# Reading the interface between a minibinder and a DUF982 protein

The target is a DUF982 domain-containing protein from Pseudorhizobium, possibly just one domain of it. Its binding site spans several helices and nearby loops, where alanines, leucines and threonines lie among charged side chains.

Target sequence: MRDLCFLAPVPIVVGVGYPAQIESVLGATAFLNDRPSWQRDRLYSLALKACRAALAGEIEAETARTAFTAFARRHGLLAYEDDHLPAILTDAPADARQPV

Starting minibinder, 93 residues: SKFSDEEREELVEAVFELYRDGEVPSSEEILGLSLALFQLFRKKVKKGEIEEAKKKLEDYRNRIEEAIKKTGKEEYIEELRELFEKEKKKYLQ

Here is the predicted structure of the unmutated complex.
């Protein structure tokens, strides 16, 4: 199997008590395939196609991660993505720590 | 099926929409976006569209820099410029 793991996992929450770390393009694809119809907008389509393209070797895994994360952000599914990049947040104004 | 040039551009624009709405890009998001942009650049260069490829790549880099400037993290801007120059040199010689 090719190395399709993300450099950092994508933290996902769906409903109550079901946080997950999506660690790979395969994991992201499975997550997308389980989305209900009202989440299957244009970003869903782009994310799914990007993940499939990465599995086919057509784009980088990190590009698929970006598409997947954009989908997750649009639908409020990210738990705490910025936890992976505290350097960006450490220099943000003091009020940037208020929204979580 | 193949991930088209139009779909790559659509992905890039969708991500910039999130940055415009006040989302702070992560380093992983910047990397993944940059890789998508580099594939667009390479494809346009392969088609002989050298000047358009250079213009598009520079326009997108500027937009990422504007998003990063909202956080005050100039170190990411320098790294981004180095990454983009390396990619241009690799394919324009």
């Amino acid at each position: 199997m090719r190395d399709l793991c993300f450099l950092a996992p994508v933290p996902i929450v769906v409903g109550v008590g079901y946080p997950a770390q999506i660690e790979s393009v395969l994991g992201a694809t499975a997550f997308l395939n389980d989305r209900p119809s009202w989440q299957r907008d244009r970003l869903y389509s782009l994310a799914l196609k990007a993940c499939r393209a990465a599995l086919a070797g057509e784009i980088e895994a990190e590009t698929a991660r970006t598409a997947f994360t954009a989908f997750a952000r649009r639908h409020g599914l990210l738990a705490y993505e910025d936890d992976h990049l505290p350097a960006i947040l450490t220099d943000a104004p003091a009020d940037a720590r208020q929204p979580v | 099926s193949k991930f088209s040039d139009e779909e790559r551009e659509e992905l890039v624009e969708a991500v910039f929409e999130l940055y415009r709405d006040g989302e702070v890009p992560s380093s992983e998001e910047i990397l993944g976006l940059s890789l998508a942009l580099f594939q667009l650049f390479r494809k346009k260069v392969k088609k002989g569209e050298i000047e358009e490829a250079k213009k598009k790549l520079e326009d997108y880099r500027n937009r990422i820099e504007e998003a990063i400037k909202k956080t005050g993290k100039e170190e990411y801007i320098e790294e981004l410029r180095e990454l983009f120059e390396k990619e241009k040199k690799k394919y324009l010689q």

All structures and binding changes here come from computation, not laboratory measurement. Each step mutates the binder and is compared with the parent sequence, the best design up to that point.

## Binder helix 1 and the start of helix 2

Q: Does E7D/S26T/E28L impair binding to the target?

A: No, predicted binding improves, and this becomes the parent sequence. In helix 2, binder L28 keeps the glutamate's contacts with target A8 and R65 and adds L7, plausibly a better match for a nonpolar side chain. Binder T26, in the preceding loop, settles against target E81, while D7 in helix 1 retains the salt bridge to target K49. Binder S27 and E29 gain hydrogen bonds to target D83 and T69, respectively. No single mutation can take the credit.

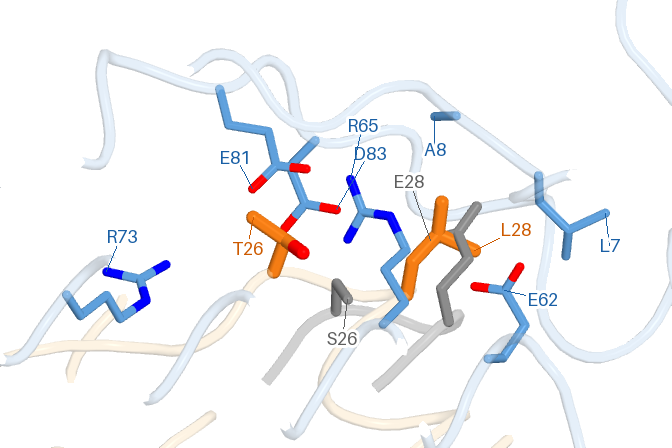
E28L and S26T near target L7, A8, R65 and E81, with old side chains gray, new ones orange and target residues blue. Only one of the repeated predictions is pictured each time, with dashes for its possible hydrogen bonds; the text counts only contacts that most of the models share.

Q: Does the binder bind better with D7M/E10I/E23T?

A: No, it is predicted to bind far worse. The binder's acids at 7, 10 and loop position 23 form salt bridges with target K49, R42 and R73, respectively. Their neutral replacements keep some contact but cannot pair charges, which probably explains the loss.

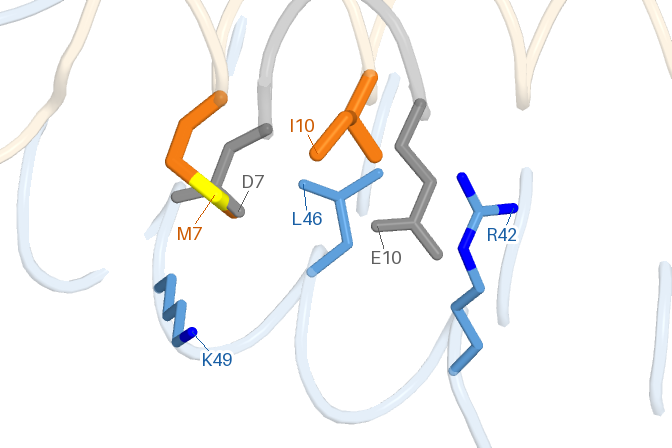
D7M and E10I beside target R42, L46 and K49.

Q: Does S1K/L28G/K73D/E79F compromise binding?

A: Yes, predicted binding is badly compromised. Glycine at binder 28 gives up the leucine's packing against target L7 and A8 and may also loosen helix 2. Binder D73 loses a faint contact with target D83, position 1 still only grazes target E58, and F79 in helix 4 reaches target L85 as well as L89. L28G is a likely culprit, though it is not tested alone.

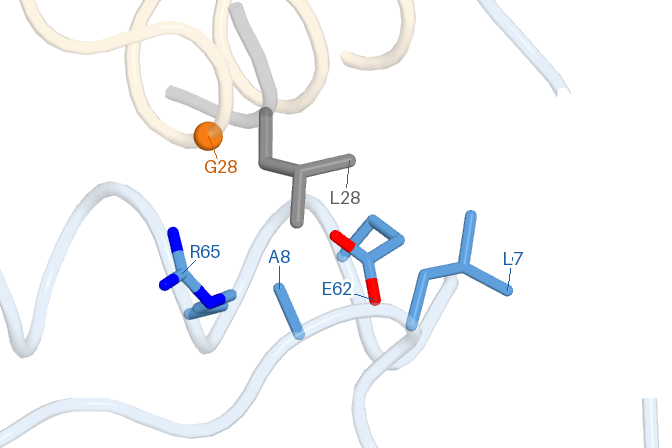
L28G beside target L7, A8, E62 and R65.

Q: Would L18A/P25V/E29Y/Y76F bind more weakly than the parent sequence, or more strongly?

A: More weakly, the prediction suggests. Binder Y29 rests on target T66 and T69 without the glutamate's hydrogen bonds or its salt bridge to target R73. Binder F76 lacks the hydroxyl that bonds to target D83, and the short A18 no longer reaches target A70. Binder position 25 makes no lasting contact either way. Any of these losses could contribute.

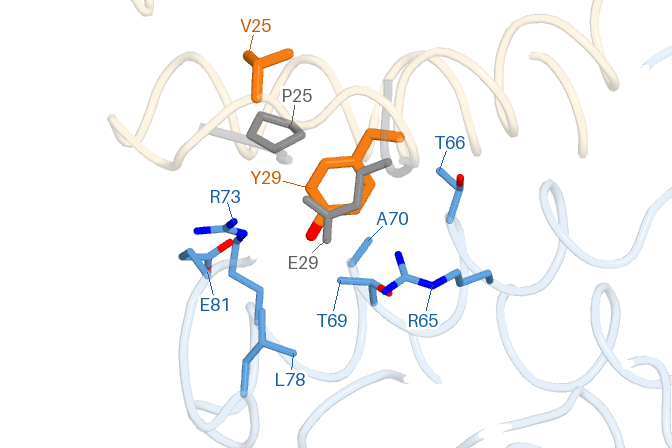
E29Y and P25V near target T66, T69, R73 and E81.

## The binder's N-terminal loop and the face of helix 2

Q: Is F3N/L18D/L33V an improvement over the parent sequence?

A: No, it is a large step backward in predicted binding. In the parent, binder F3 lies against target L46, K49, A50, A53 and I59, binder L18 meets target A70 and R73, and binder L33 brushes target T66. Polar replacements at 3 and 18 probably suit these largely nonpolar surfaces poorly, but the variant cannot be placed reliably, so its contacts are unknown.

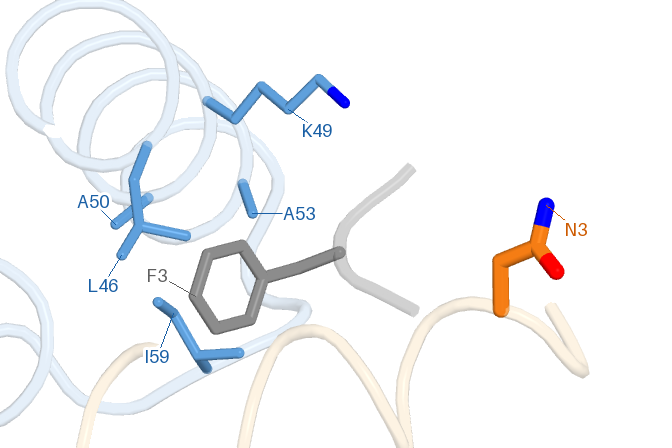
F3N, with the variant laid onto the parent's pose, near target L46, K49, A50, A53 and I59.

Q: Is S27K/G32L/L33V/Q39L a gain or a loss for binding?

A: Seemingly a large loss, as modelled. Binder K27 loses the serine's hydrogen bonds to target D83. Binder L32 trades the glycine's backbone hydrogen bond to target T63 for packing against T66, T69 and L85. Binder V33 loses touch, while L39 meets target T63. The whole binder shifts, perhaps to accommodate the bulk at 32, and its L28 leaves target L7 and A8.

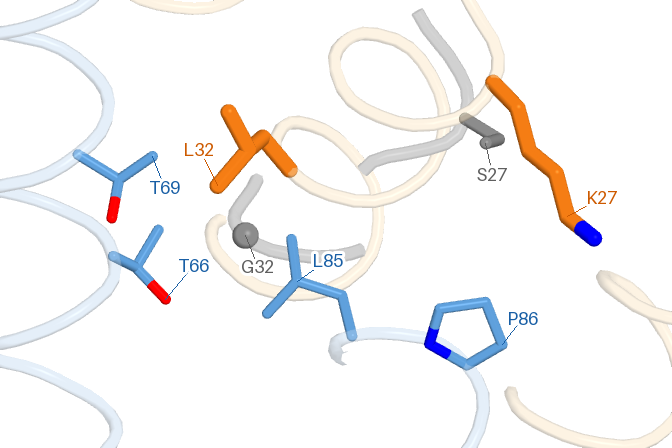
G32L and S27K near target T66, T69, L85 and P86, with the old binder laid onto the new pose.

Q: Does L31Y impair binding?

A: No, it improves predicted binding and joins the parent sequence. Leucine at this helix 2 position only skims target L7, E62 and I88. Tyrosine packs against them and reaches target L89 too, so its larger ring appears to fill space that leucine leaves open.

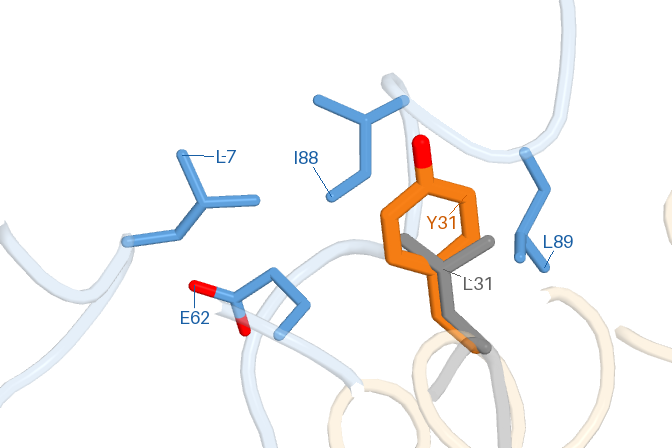
L31Y among target L7, E62, I88 and L89.

Q: Does the binder bind better with K2L/A14K/E29F?

A: No, computed binding is far worse. Binder F29 holds none of the glutamate's contacts with target T66, T69 and R73, and the binder changes position. Binder K14 meets target R42 and L43, bringing positive charges together, while L2 keeps the backbone hydrogen bond to target E58 but loses A56. Removing the polar network at 29 is one plausible cause.

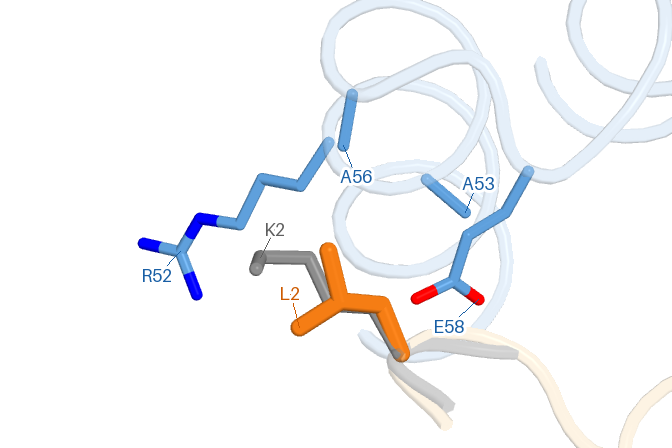
K2L beside target R52, A53, A56 and E58.

Q: Is binding compromised by D7E/E10D/E29A?

A: Yes, severely, according to the prediction. Binder E7 still pairs with target K49, but the shorter D10 loses its salt bridge to target R42. Binder A29 has no stable contact, and the pose moves again. This suggests that reach matters as well as charge, although the effects cannot be separated.

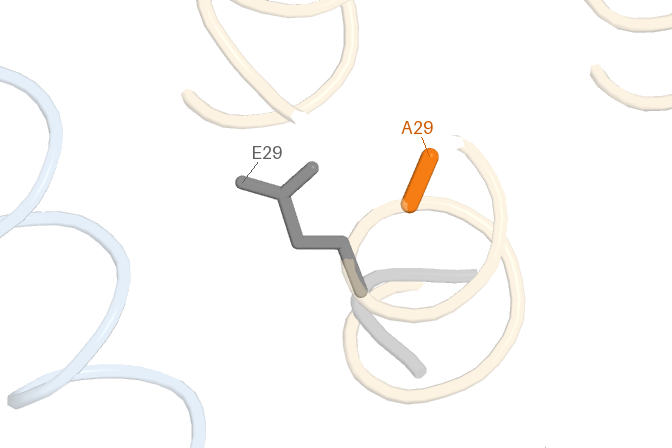
E29A, with the old binder laid onto the new pose and no target residue near enough to draw.

Q: Would Y31D bind more weakly or more strongly than the parent sequence?

A: Far more weakly, by prediction. Aspartate loses all the ring's packing against target L7, E62, I88 and L89. The binder shifts, and its S27 lets go of target D83. A short acid probably cannot cover this mostly nonpolar patch and may be repelled by target E62.

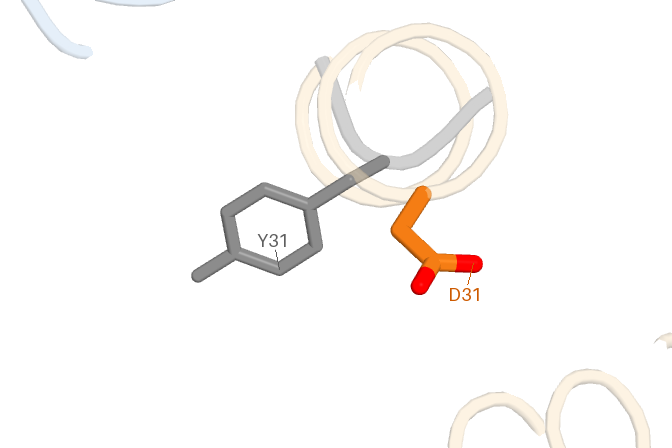
Y31D, with the old binder laid onto the new pose and no target residue within drawing range.

Q: Is F3L an improvement for binding?

A: No, it is a predicted setback. Leucine in this binder loop keeps target K49 and I59 but loses L46, A50 and A53. A broad aromatic ring seems to cover the surface better, and a new salt bridge from binder D7 to target R42 does not make up the difference.

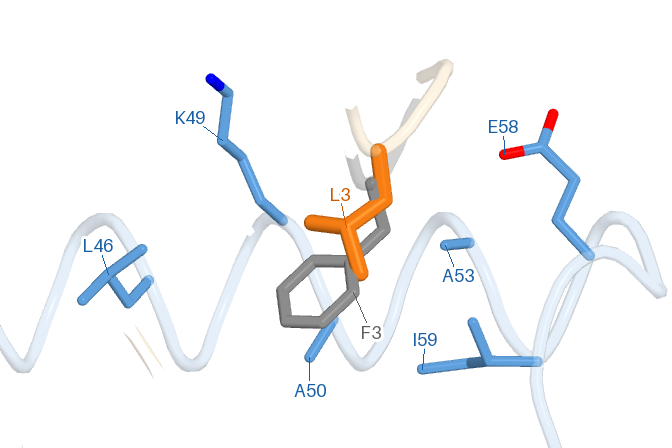
F3L beside target L46, K49, A50, A53 and I59.

Q: Would you call K2Y/V15I/K90R a gain or a loss?

A: Seemingly neither; predicted binding is about the same, and the parent sequence stays. Binder Y2 adds target R52 to the lysine's contacts. Binder I15, like valine, only grazes target T66 and A70, and position 90 in helix 4 remains out of contact. Lost packing between binder F3 and target L46, and between binder L83 and target L89, may offset the addition.

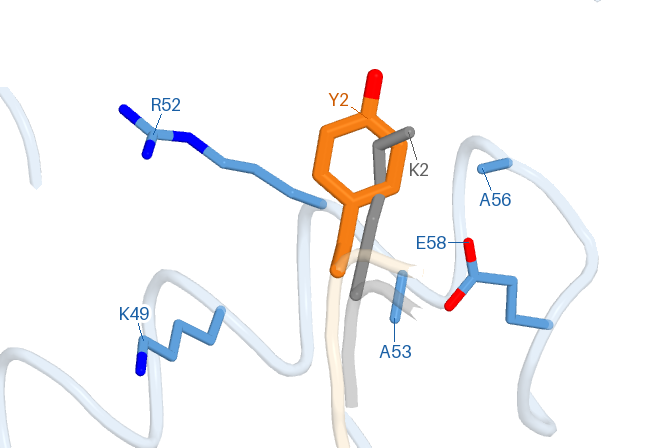
K2Y beside target R52, A53, A56 and E58.

Q: Does K2Y/S27A/Q39T/K90R impair binding?

A: No, modelled binding improves, and all these mutations are carried forward. Binder Y2 again adds target R52, and R90 brushes target R97. Binder A27 keeps only the backbone hydrogen bond to target D83, while T39 loses faint contacts with target E58 and I59. Since K2Y/K90R brings no gain alongside V15I, S27A or Q39T may matter, but the contacts do not explain how.

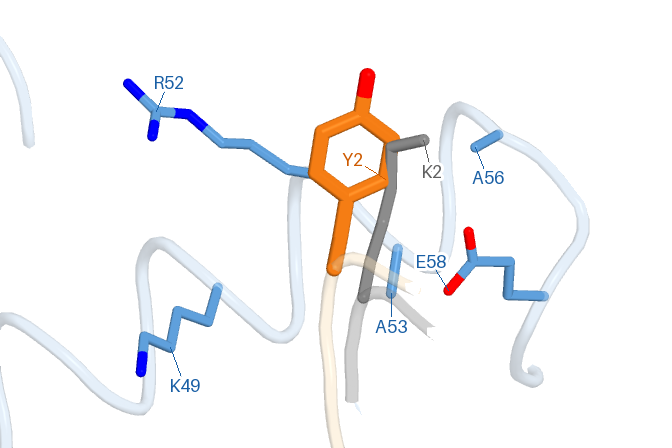
K2Y with target K49, R52, A53, A56 and E58.

## Around the target helix from E62 to R74

Q: Does the binder bind better with G32L?

A: No, it is expected to bind worse. Leucine presses against target E62 and R65, and the backbone hydrogen bond to target T63 disappears. Binder L28 loses target L7 and A8, and binder E29 loses its backbone bond to target T66. Glycine probably lets the helices approach closely, consistent with the earlier step containing G32L.

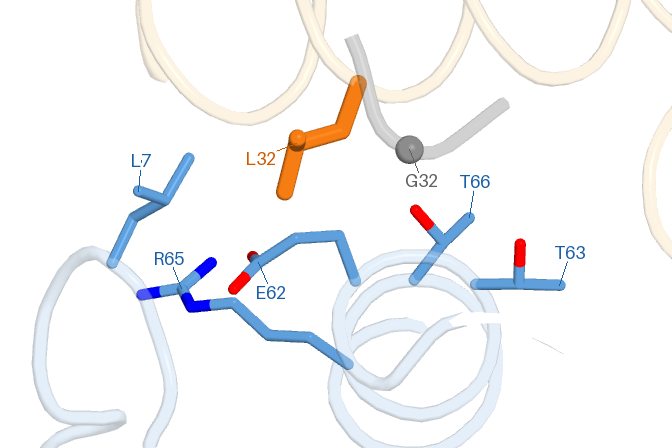
G32L near target E62, T63, R65 and T66.

Q: Does F3L/E17D/L18A/T26P compromise binding?

A: Yes, predicted binding falls sharply. Binder A18 exchanges packing against target A70 for a backbone hydrogen bond to R73. Binder P26 loses target D83, and D17 loses a light touch on target R74. Binder V24 and E29 also lose backbone bonds to target R73 and T66, so a disturbed loop before helix 2 may contribute. Binder L3 keeps the parent's contacts and adds target A53, which offers no explanation for the drop.

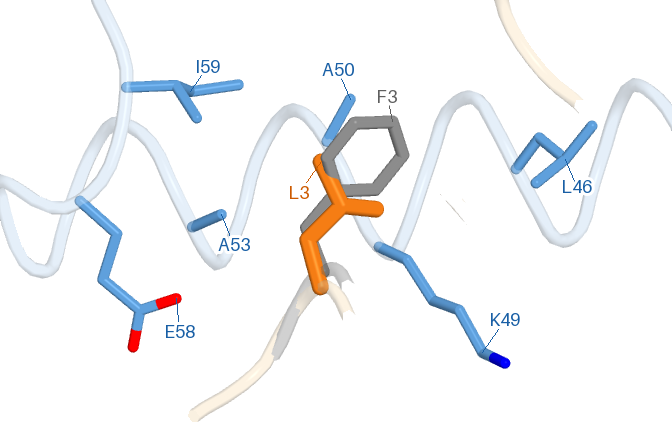
F3L near target K49, A50, A53 and I59.

Q: Would E29D bind more weakly than the parent sequence, or more strongly?

A: Most likely more weakly, as computed. Aspartate keeps the salt bridge to target R73 and the backbone bond to T66, and even adds a bridge to target R65. However, it loses packing against target T69 and remains near the like charge of target E81. Glutamate's extra length seems to count.

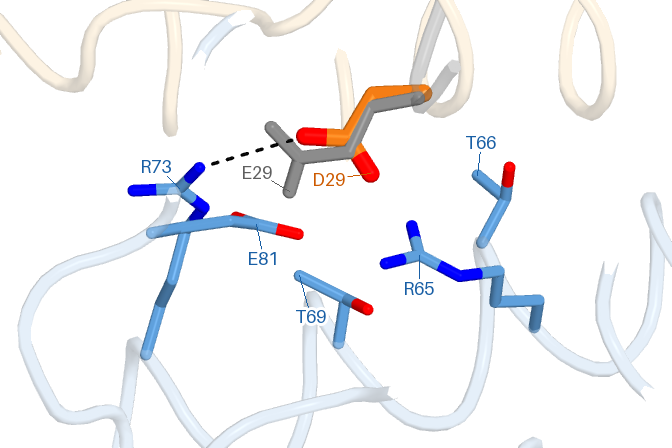
E29D among target R65, T66, T69, R73 and E81.

## The whole interface

The best design carries K2Y/E7D/S26T/S27A/E28L/L31Y/Q39T/K90R. It is predicted to bind far better than the start, with a confidently modelled interface.

Final sequence: SYFSDEDREELVEAVFELYRDGEVPTALEIYGLSLALFTLFRKKVKKGEIEEAKKKLEDYRNRIEEAIKKTGKEEYIEELRELFEKEKKRYLQ

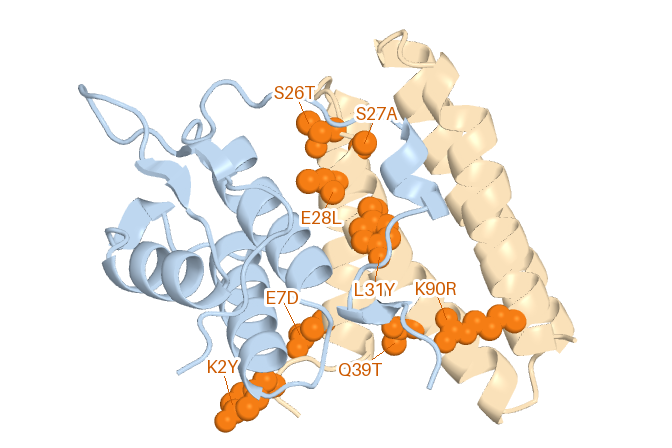
The final complex, with the target pale blue, the binder pale orange and side chains that differ from the start as orange spheres.

The predictions favor large, mostly nonpolar side chains at key binder positions: phenylalanine at 3 against target A50 and I59, leucine at 28 against target L7 and A8, and tyrosine at 31 against target L7 and E62. They also favor glycine at binder 32, close to target T63, and glutamate at 29, reaching target T69 and R73. Single mutations support the choices at 3, 29, 31 and 32.

Support for binder L28 comes only from combined mutations, as does support for L18 against target A70 and for the binder acids D7, E10 and E23 opposite target K49, R42 and R73. The predictions argue against neutralizing those acids, shortening or replacing binder E29, putting smaller or charged residues at 3, 18, 28 or 31, and adding bulk at 32.